The target is an HTH cro/C1-type domain-containing protein from Bacillales.

Target sequence: MDKEIIKFIRKNYNLSQREFAKMINCSFSLVALIEIGKRNVSDNIEKKIKNAFGLEAQDIESITSIIKEIGRGMPPFS

Starting nanobody, numbered sequentially along the chain: QVQLQESGGGLVQPGGSLRLSCAASGFTSILYIDNWVRQAPGEGREWVSSIFGNGDLTYYADSVKGRFTIARDNVKNTLYLLMDSLKSDDTAVYYCARYEILIGESEPIMVSWGQGTQVTVSS

Backbone model:
């Protein structure tokens, strides 16, 4: 899980970085640093996100696949 | 399921501009990606542009980068494609499509398509 997936989830749920941090039970500073690329997403933070939003590994894989294919200019739409 | 309706297509000269609109209505998942896809006569569908994060994350095919702009009006629930510096190669039917992530479902992605709007670039 990387910063683009975090930002996708947060913005689709219409949450500020502070609201997102509160919902997943981590610091605002950590969310801010992740989103600007100064900190990586740890396994612990990933688990917190999945628990807070009811996401399973398959959901994360689907989001990741779509974002990466779009970022490569490849069509996810076949 | 969401319903999508494109408009704004037409005939334009090379170098011209058009703005396409895609009005969305109905129920949709909270996690989705909006897209423009085009299809020229006798060709397969070609991805053009995508937008997510309620308008903050945008992506473009290399063939349109620098010429096309995708945007979203979240209040009107309307997707836009601003096309500048149009070329004959841009002639196609343009579709909007929404890819919804279905959390916890065995079929994790649902796709809804509009009916398309024709763009013709001809001298």
């Amino acid at each position: 899980m990387d910063k683009e997936i975090i930002k996708f989830i947060r913005k689709n749920y219409n949450l500020s970085q502070r609201e997102f941090a509160k919902m997943i039970n981590c610091s605002f500073s950590l969310v801010a640093l992740i989103e600007i690329g100064k900190r990586n997403v740890s396994d612990n933070i990933e688990k917190k996100i999945k628990n807070a939003f009811g996401l399973e590994a398959q959901d994360i894989e689907s989001i990741t696949s779509i974002i990466k294919e779009i970022g490569r200019g490849m069509p996810p739409f076949s | 399921q969401v319903q999508l309706q494109e408009s704004g297509g037409g005939l334009v000269q090379p170098g011209g501009s058009l703005r396409l609109s895609c009005a969305a209505s109905g129920f949709t998942s909270i996690l989705y990606i909006d897209n423009w896809v085009r299809q020229a006569p006798g060709e397969g569908r070609e991805w053009v542009s995508s937008i997510f994060g309620n308008g903050d994350l945008t992506y473009y095919a290399d063939s349109v980068k620098g010429r096309f702009t995708i945007a979203r009006d979240n209040v009107k629930n309307t997707l836009y494609l601003l096309m500048d510096s149009l070329k004959s190669d841009d002639t196609a039917v343009y579709y909007c499509a929404r890819y919804e992530i279905l959390i916890g479902e065995s079929e994790p992605i649902m796709v809804s398509w509009g009916q398309g709007t024709q763009v013709t670039v001809s001298s």

All structures and binding outcomes described here come from computation, and none has been measured.

The first mutant changes I to P at position 30, in the binder's CDR1 loop, where the isoleucine rests against target Y13. Predicted binding is about the same, and the starting nanobody remains the parent sequence. Proline also rests against Y13, which suggests that this contact does not require isoleucine's particular shape.

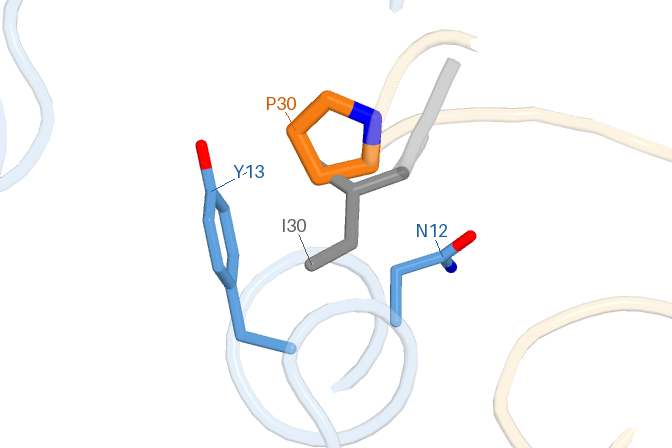
I to P at position 30 beside target N12 and Y13, with the old side chain in gray, the new one in orange and target residues in blue. Only one of the repeated predictions is pictured each time, with dashes for its possible hydrogen bonds; some don't hold up in repeat predictions, and the text doesn't count them.

In CDR3, the mutation Y to L at position 99 replaces an aromatic ring that lies against P76 and F77 in a target loop. The result is a predicted gain, and this mutant becomes the parent sequence. Leucine keeps both partners and also reaches target I66, on a helix. Elsewhere, binder V111 meets target F77, while binder I109 leaves target S62. A smaller, wholly nonpolar side chain may fit better between helix and loop.

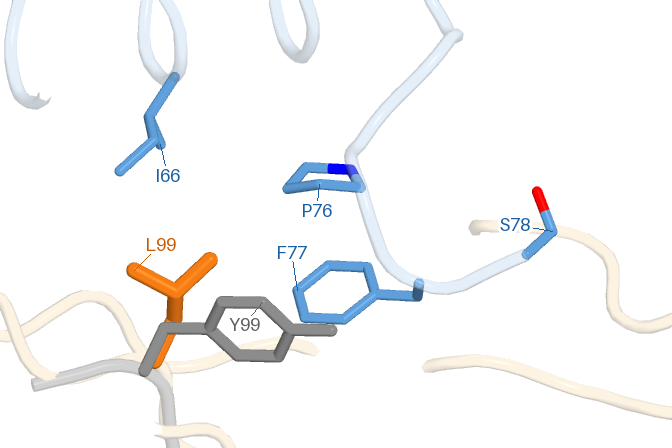
Y to L at position 99, with target I66, P76, F77 and S78.

Two mutations come together: L to D at position 57 and G to A at position 104. Binder L57, in CDR2, touches target K7 and K11, and the backbone of G104, in CDR3, hydrogen-bonds to target D59. The prediction hardly moves, so neither is kept. Aspartate trades the packing for a salt bridge with K11, while alanine retains the backbone bond and adds contact with target E56. The mutations may each be neutral, or their effects may cancel.

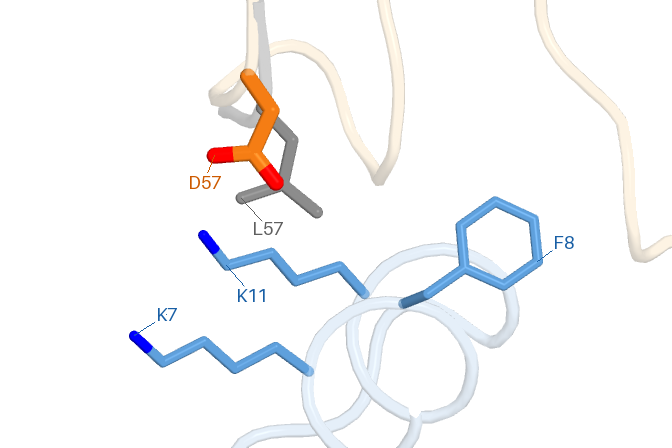
L to D at position 57, with target K7, F8 and K11.

Binder I33, in CDR1, sits against target F8, I66 and I70. With I to D at position 33, the nanobody is expected to be a far weaker binder, and the parent sequence stands. No reliable bound arrangement emerges, so there are no new contacts to read. The likely cause is the cost of stripping water from a charged group and placing it among hydrophobic side chains.

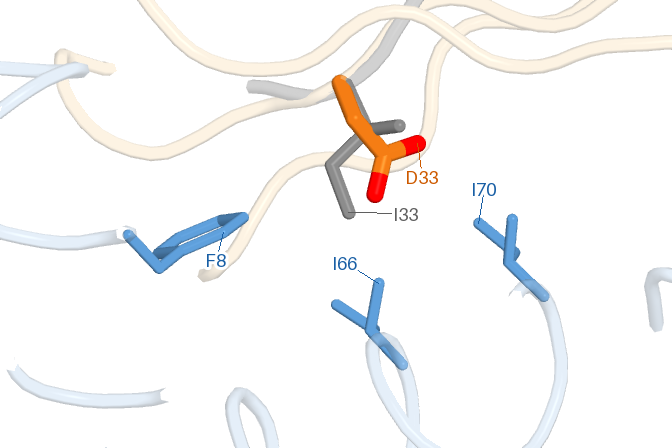
I to D at position 33, with target F8, I66 and I70.

The mutation S to F at position 106 alters a CDR3 serine that only grazes target Q58. Expected binding is essentially unchanged, and serine stays. The phenylalanine finds no consistent partner on the target, so its added hydrophobic surface probably goes unused.

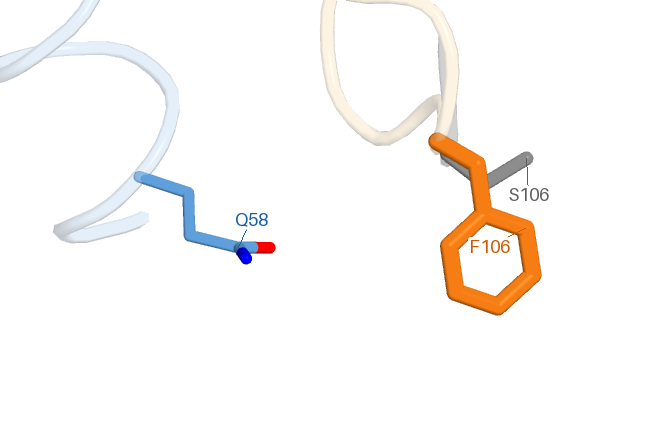
S to F at position 106, with target Q58.

Within CDR2, G to M at position 53 is paired with L to S at position 57. The glycine lies at the edge of contact with target K11 and N12, and the leucine leans on target K7 and K11. This pair brings a predicted loss and is dropped. Methionine packs against N12, but serine scarcely reaches K11, and binder L31 loses target F8. Either lost packing at 57 or new bulk in place of a flexible glycine could be responsible.

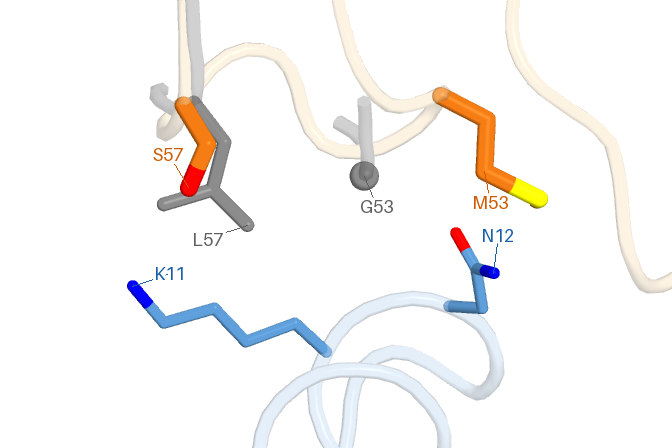
G to M at position 53 and L to S at position 57 near target K11 and N12, with the old binder laid onto the new pose.

Next comes S to K at position 106, again replacing the CDR3 serine on the fringe of target Q58. Neither gain nor loss is predicted, and the parent sequence is retained. Lysine makes only the same glancing contact. Since both an aromatic and a charged residue are tolerated, this position probably lies outside the working interface.

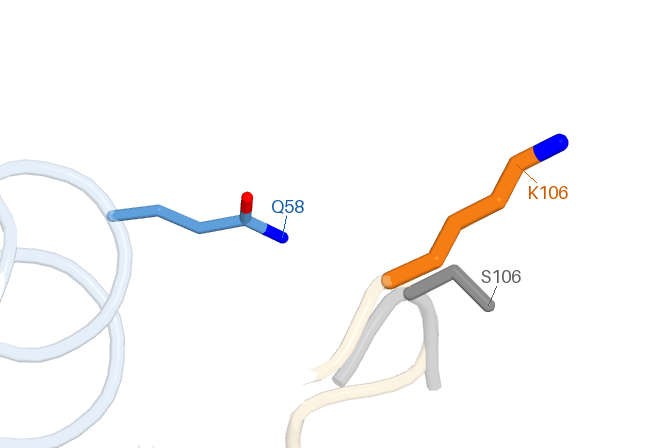
S to K at position 106, with target Q58.

The mutation L to N at position 31 replaces a CDR1 leucine nestled among target F8, N12 and Y13. A large predicted loss follows, so leucine stays. The mutant cannot be placed on the target with confidence. Asparagine is close to leucine in size but polar, which suggests that the target's aromatic rings need a nonpolar partner here.

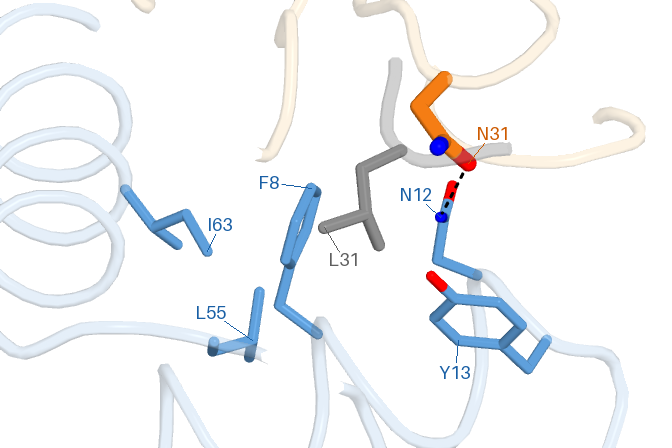
L to N at position 31, with target F8, N12, Y13, L55 and I63.

At the end of CDR1, binder N35 touches target F77. The mutant carrying N to F at position 35 is expected to be a weaker binder and is set aside. The new ring meets target P76 instead, and binder W47 and L99 both lose F77, although binder P108 picks up target Q58. The extra bulk appears to disturb the way F77 sits against the nanobody.

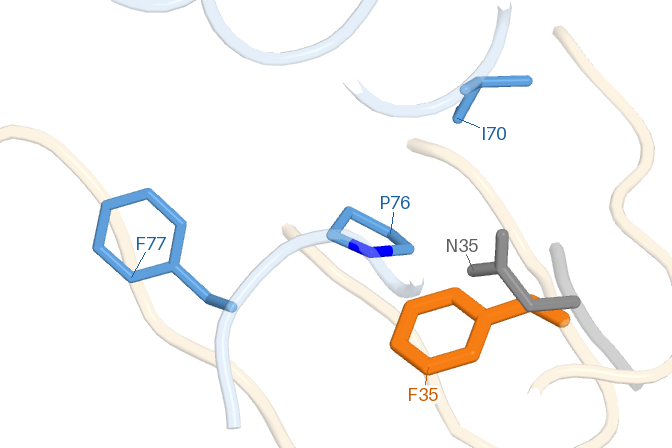
N to F at position 35, with target I70, P76 and F77.

Another mutant combines I to L at position 33 with Y to I at position 59. Binder I33 contacts target F8, I66 and I70, while Y59, in CDR2, covers target I70 and G71. The outcome is a predicted loss, and neither mutation is carried forward. Leucine at 33 holds only I70, whereas isoleucine at 59 keeps the tyrosine's partners. Binder L31 also loses target N12, and binder F52 loses I70. Poorer packing around 33 is plausible, but its effect cannot be separated from that of 59.

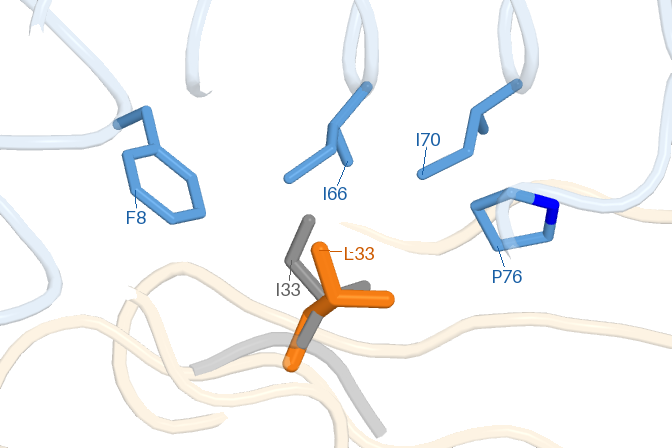
I to L at position 33, with target F8, I66, I70 and P76.

In CDR2, F to L at position 52 removes a ring that contacts target F8, I67 and I70. This mutant is expected to be a stronger binder and takes over as the parent sequence. Leucine keeps F8 and I67 but gives up I70, and binder W47 loses target F77. The contacts alone do not explain the gain, though a smaller side chain may settle against the helices with less strain.

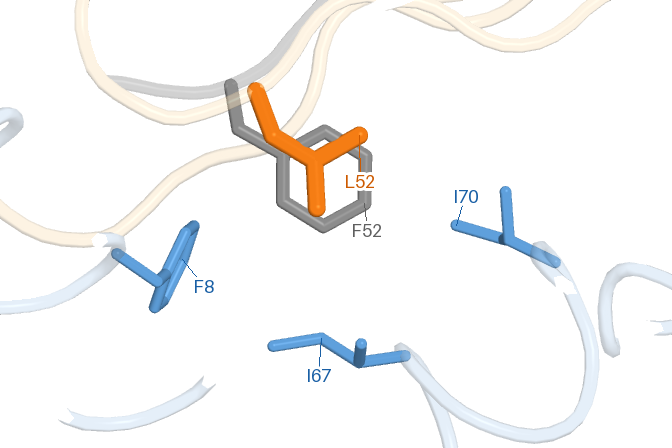
F to L at position 52, with target F8, I67 and I70.

Binder I103, in CDR3, lies against L55 in a target loop. Changing I to P at position 103 gives a predicted loss, so isoleucine is retained. Proline still touches L55, and binder I33, W47 and I109 gain contact with target I66, P76 and S62, respectively. Nothing in these contacts accounts for the loss; proline's constrained backbone may suit this part of CDR3 poorly.

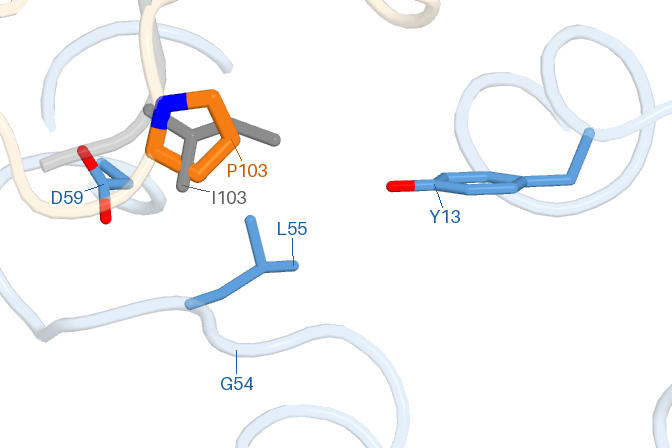
I to P at position 103, with target Y13, G54, L55 and D59.

The mutations I to L at position 30 and I to L at position 103 are made together. Binder I30 touches target Y13 and forms a backbone hydrogen bond to target N12, while binder I103 touches target L55. Weaker binding is predicted, and the parent sequence is unchanged. All those contacts persist, and leucine at 103 adds target D59, leaving the loss unexplained. A preference for isoleucine's shape at 103 would agree with the proline result, but position 30 could also contribute.

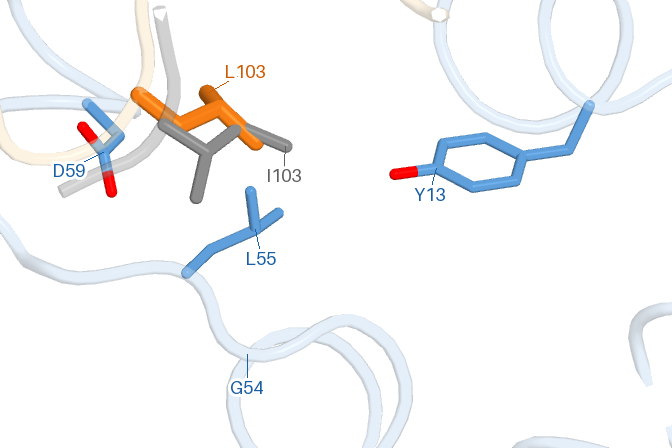
I to L at position 103, with target Y13, G54, L55 and D59.

The next pair is L to I at position 57 and L to I at position 99. In the current parent sequence, L57 touches target K7, and L99 touches target I66, P76 and F77. The predicted gain is large, and both mutations enter the parent sequence. Isoleucine at 57 keeps K7 and adds target E4, while isoleucine at 99 has the same partners as leucine. Binder N54 shifts from target K11 and N14 to hydrogen-bond with target N12, which loses its bond to binder G53 but gains packing from binder I30. Isoleucine branches closer to the backbone and may steady the loops, though neither mutation can be credited alone.

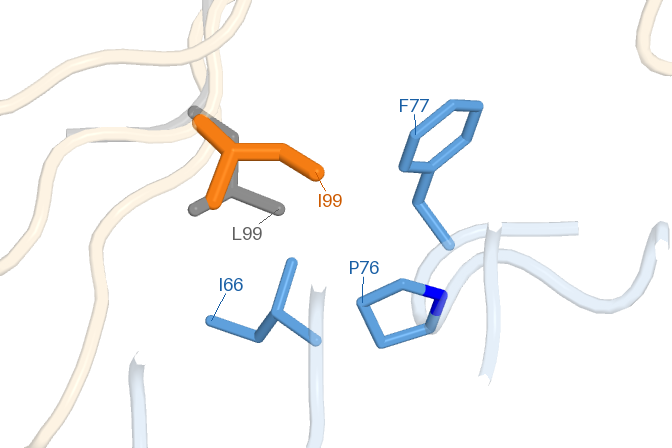
L to I at position 99, with target I66, P76 and F77.

One mutant joins I to Y at position 33 with P to L at position 108. Binder I33 now rests on target F8 and I70, and P108, in CDR3, just brushes target S62. It is expected to be a much weaker binder and is not kept. Tyrosine contacts target I66 and I70 but misses F8, and leucine reaches target Q58. Binder L52 loses target I67, and binder N54 loses its backbone bond to target N12. Crowding by tyrosine would fit the other results at 33, although 108 may share the blame.

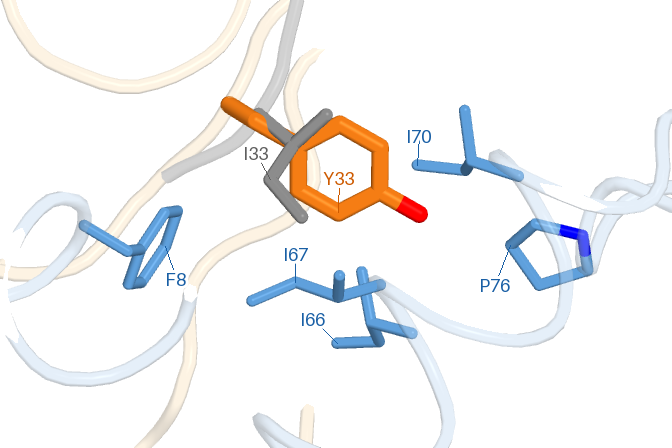
I to Y at position 33, with target F8, I66, I67, I70 and P76.

Binder N54, in CDR2, packs against target N12 and hydrogen-bonds to it through both backbone and side chain. With N to L at position 54 there is a predicted loss, so asparagine stays. Leucine preserves the packing and the backbone bond, and binder A97 gains target F77. However, leucine has no amide to bond with the backbone of N12, which is the likely cost.

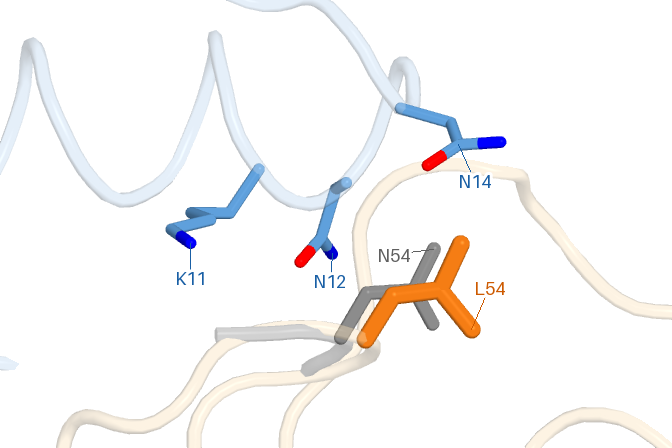
N to L at position 54, with target K11, N12 and N14.

The mutation I to D at position 57 replaces the CDR2 isoleucine lying along target E4 and K7. The nanobody is expected to be a weaker binder, and the parent sequence holds. Aspartate makes no lasting contact, and binder I30 and N54 lose their hydrogen bonds to target N12, although binder D56 gains a salt bridge with target K11. Aspartate was tolerated here earlier, but it then replaced leucine, alongside another mutation and in a different parent. The loss may therefore reflect the removal of isoleucine's support for the loop more than the charge itself.

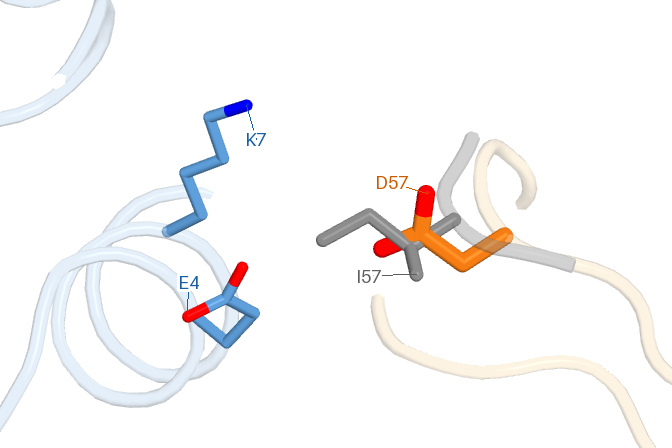
I to D at position 57, with target E4 and K7.

The best design of the series differs from the start by F to L at position 52, L to I at position 57 and Y to I at position 99. It is expected to be a far stronger binder than the starting nanobody, and its interface is modelled with confidence.

Final sequence: QVQLQESGGGLVQPGGSLRLSCAASGFTSILYIDNWVRQAPGEGREWVSSILGNGDITYYADSVKGRFTIARDNVKNTLYLLMDSLKSDDTAVYYCARIEILIGESEPIMVSWGQGTQVTVSS

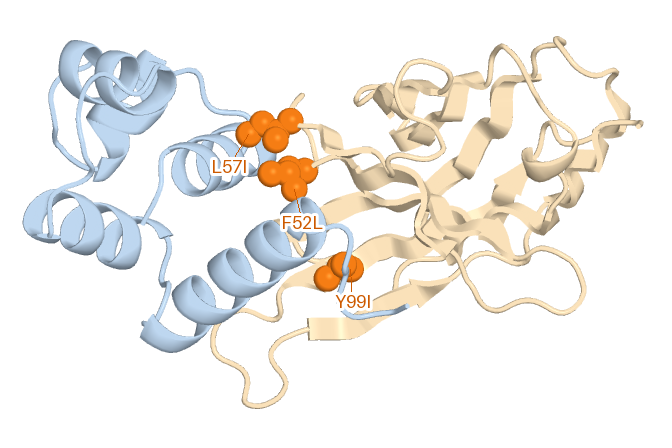
The whole final complex, with the target in pale blue, the binder in pale orange and the side chains that differ from the start as orange spheres.

Against this target, the predictions favor medium-sized aliphatic side chains on the hydrophobic surface formed by target F8, Y13, I66, I67 and I70 and the loop residues P76 and F77. Binder L31 and I33 appear central, since a polar residue at 31 or a charged one at 33 brings a large predicted loss. Leucine is preferred to phenylalanine at 52, and leucine or isoleucine to tyrosine at 99. A compact N35 leaves room for target F77, which also rests on the binder's framework residues V37, W47 and W113.

Around this core, the predictions favor isoleucine at 57 against target E4 and K7, isoleucine at 103 against target L55, and asparagine at 54 to hydrogen-bond with target N12. Binder position 106 accepts very different side chains, and 30 accepts proline, without predicted benefit. The changes to avoid are polarity at 31 or 33, aromatic bulk at 35 and probably 33, proline at 103, aspartate in place of I57, and removal of the amide at 54. Even exchanges between leucine and isoleucine deserve care, as they accompany both predicted gains and predicted losses.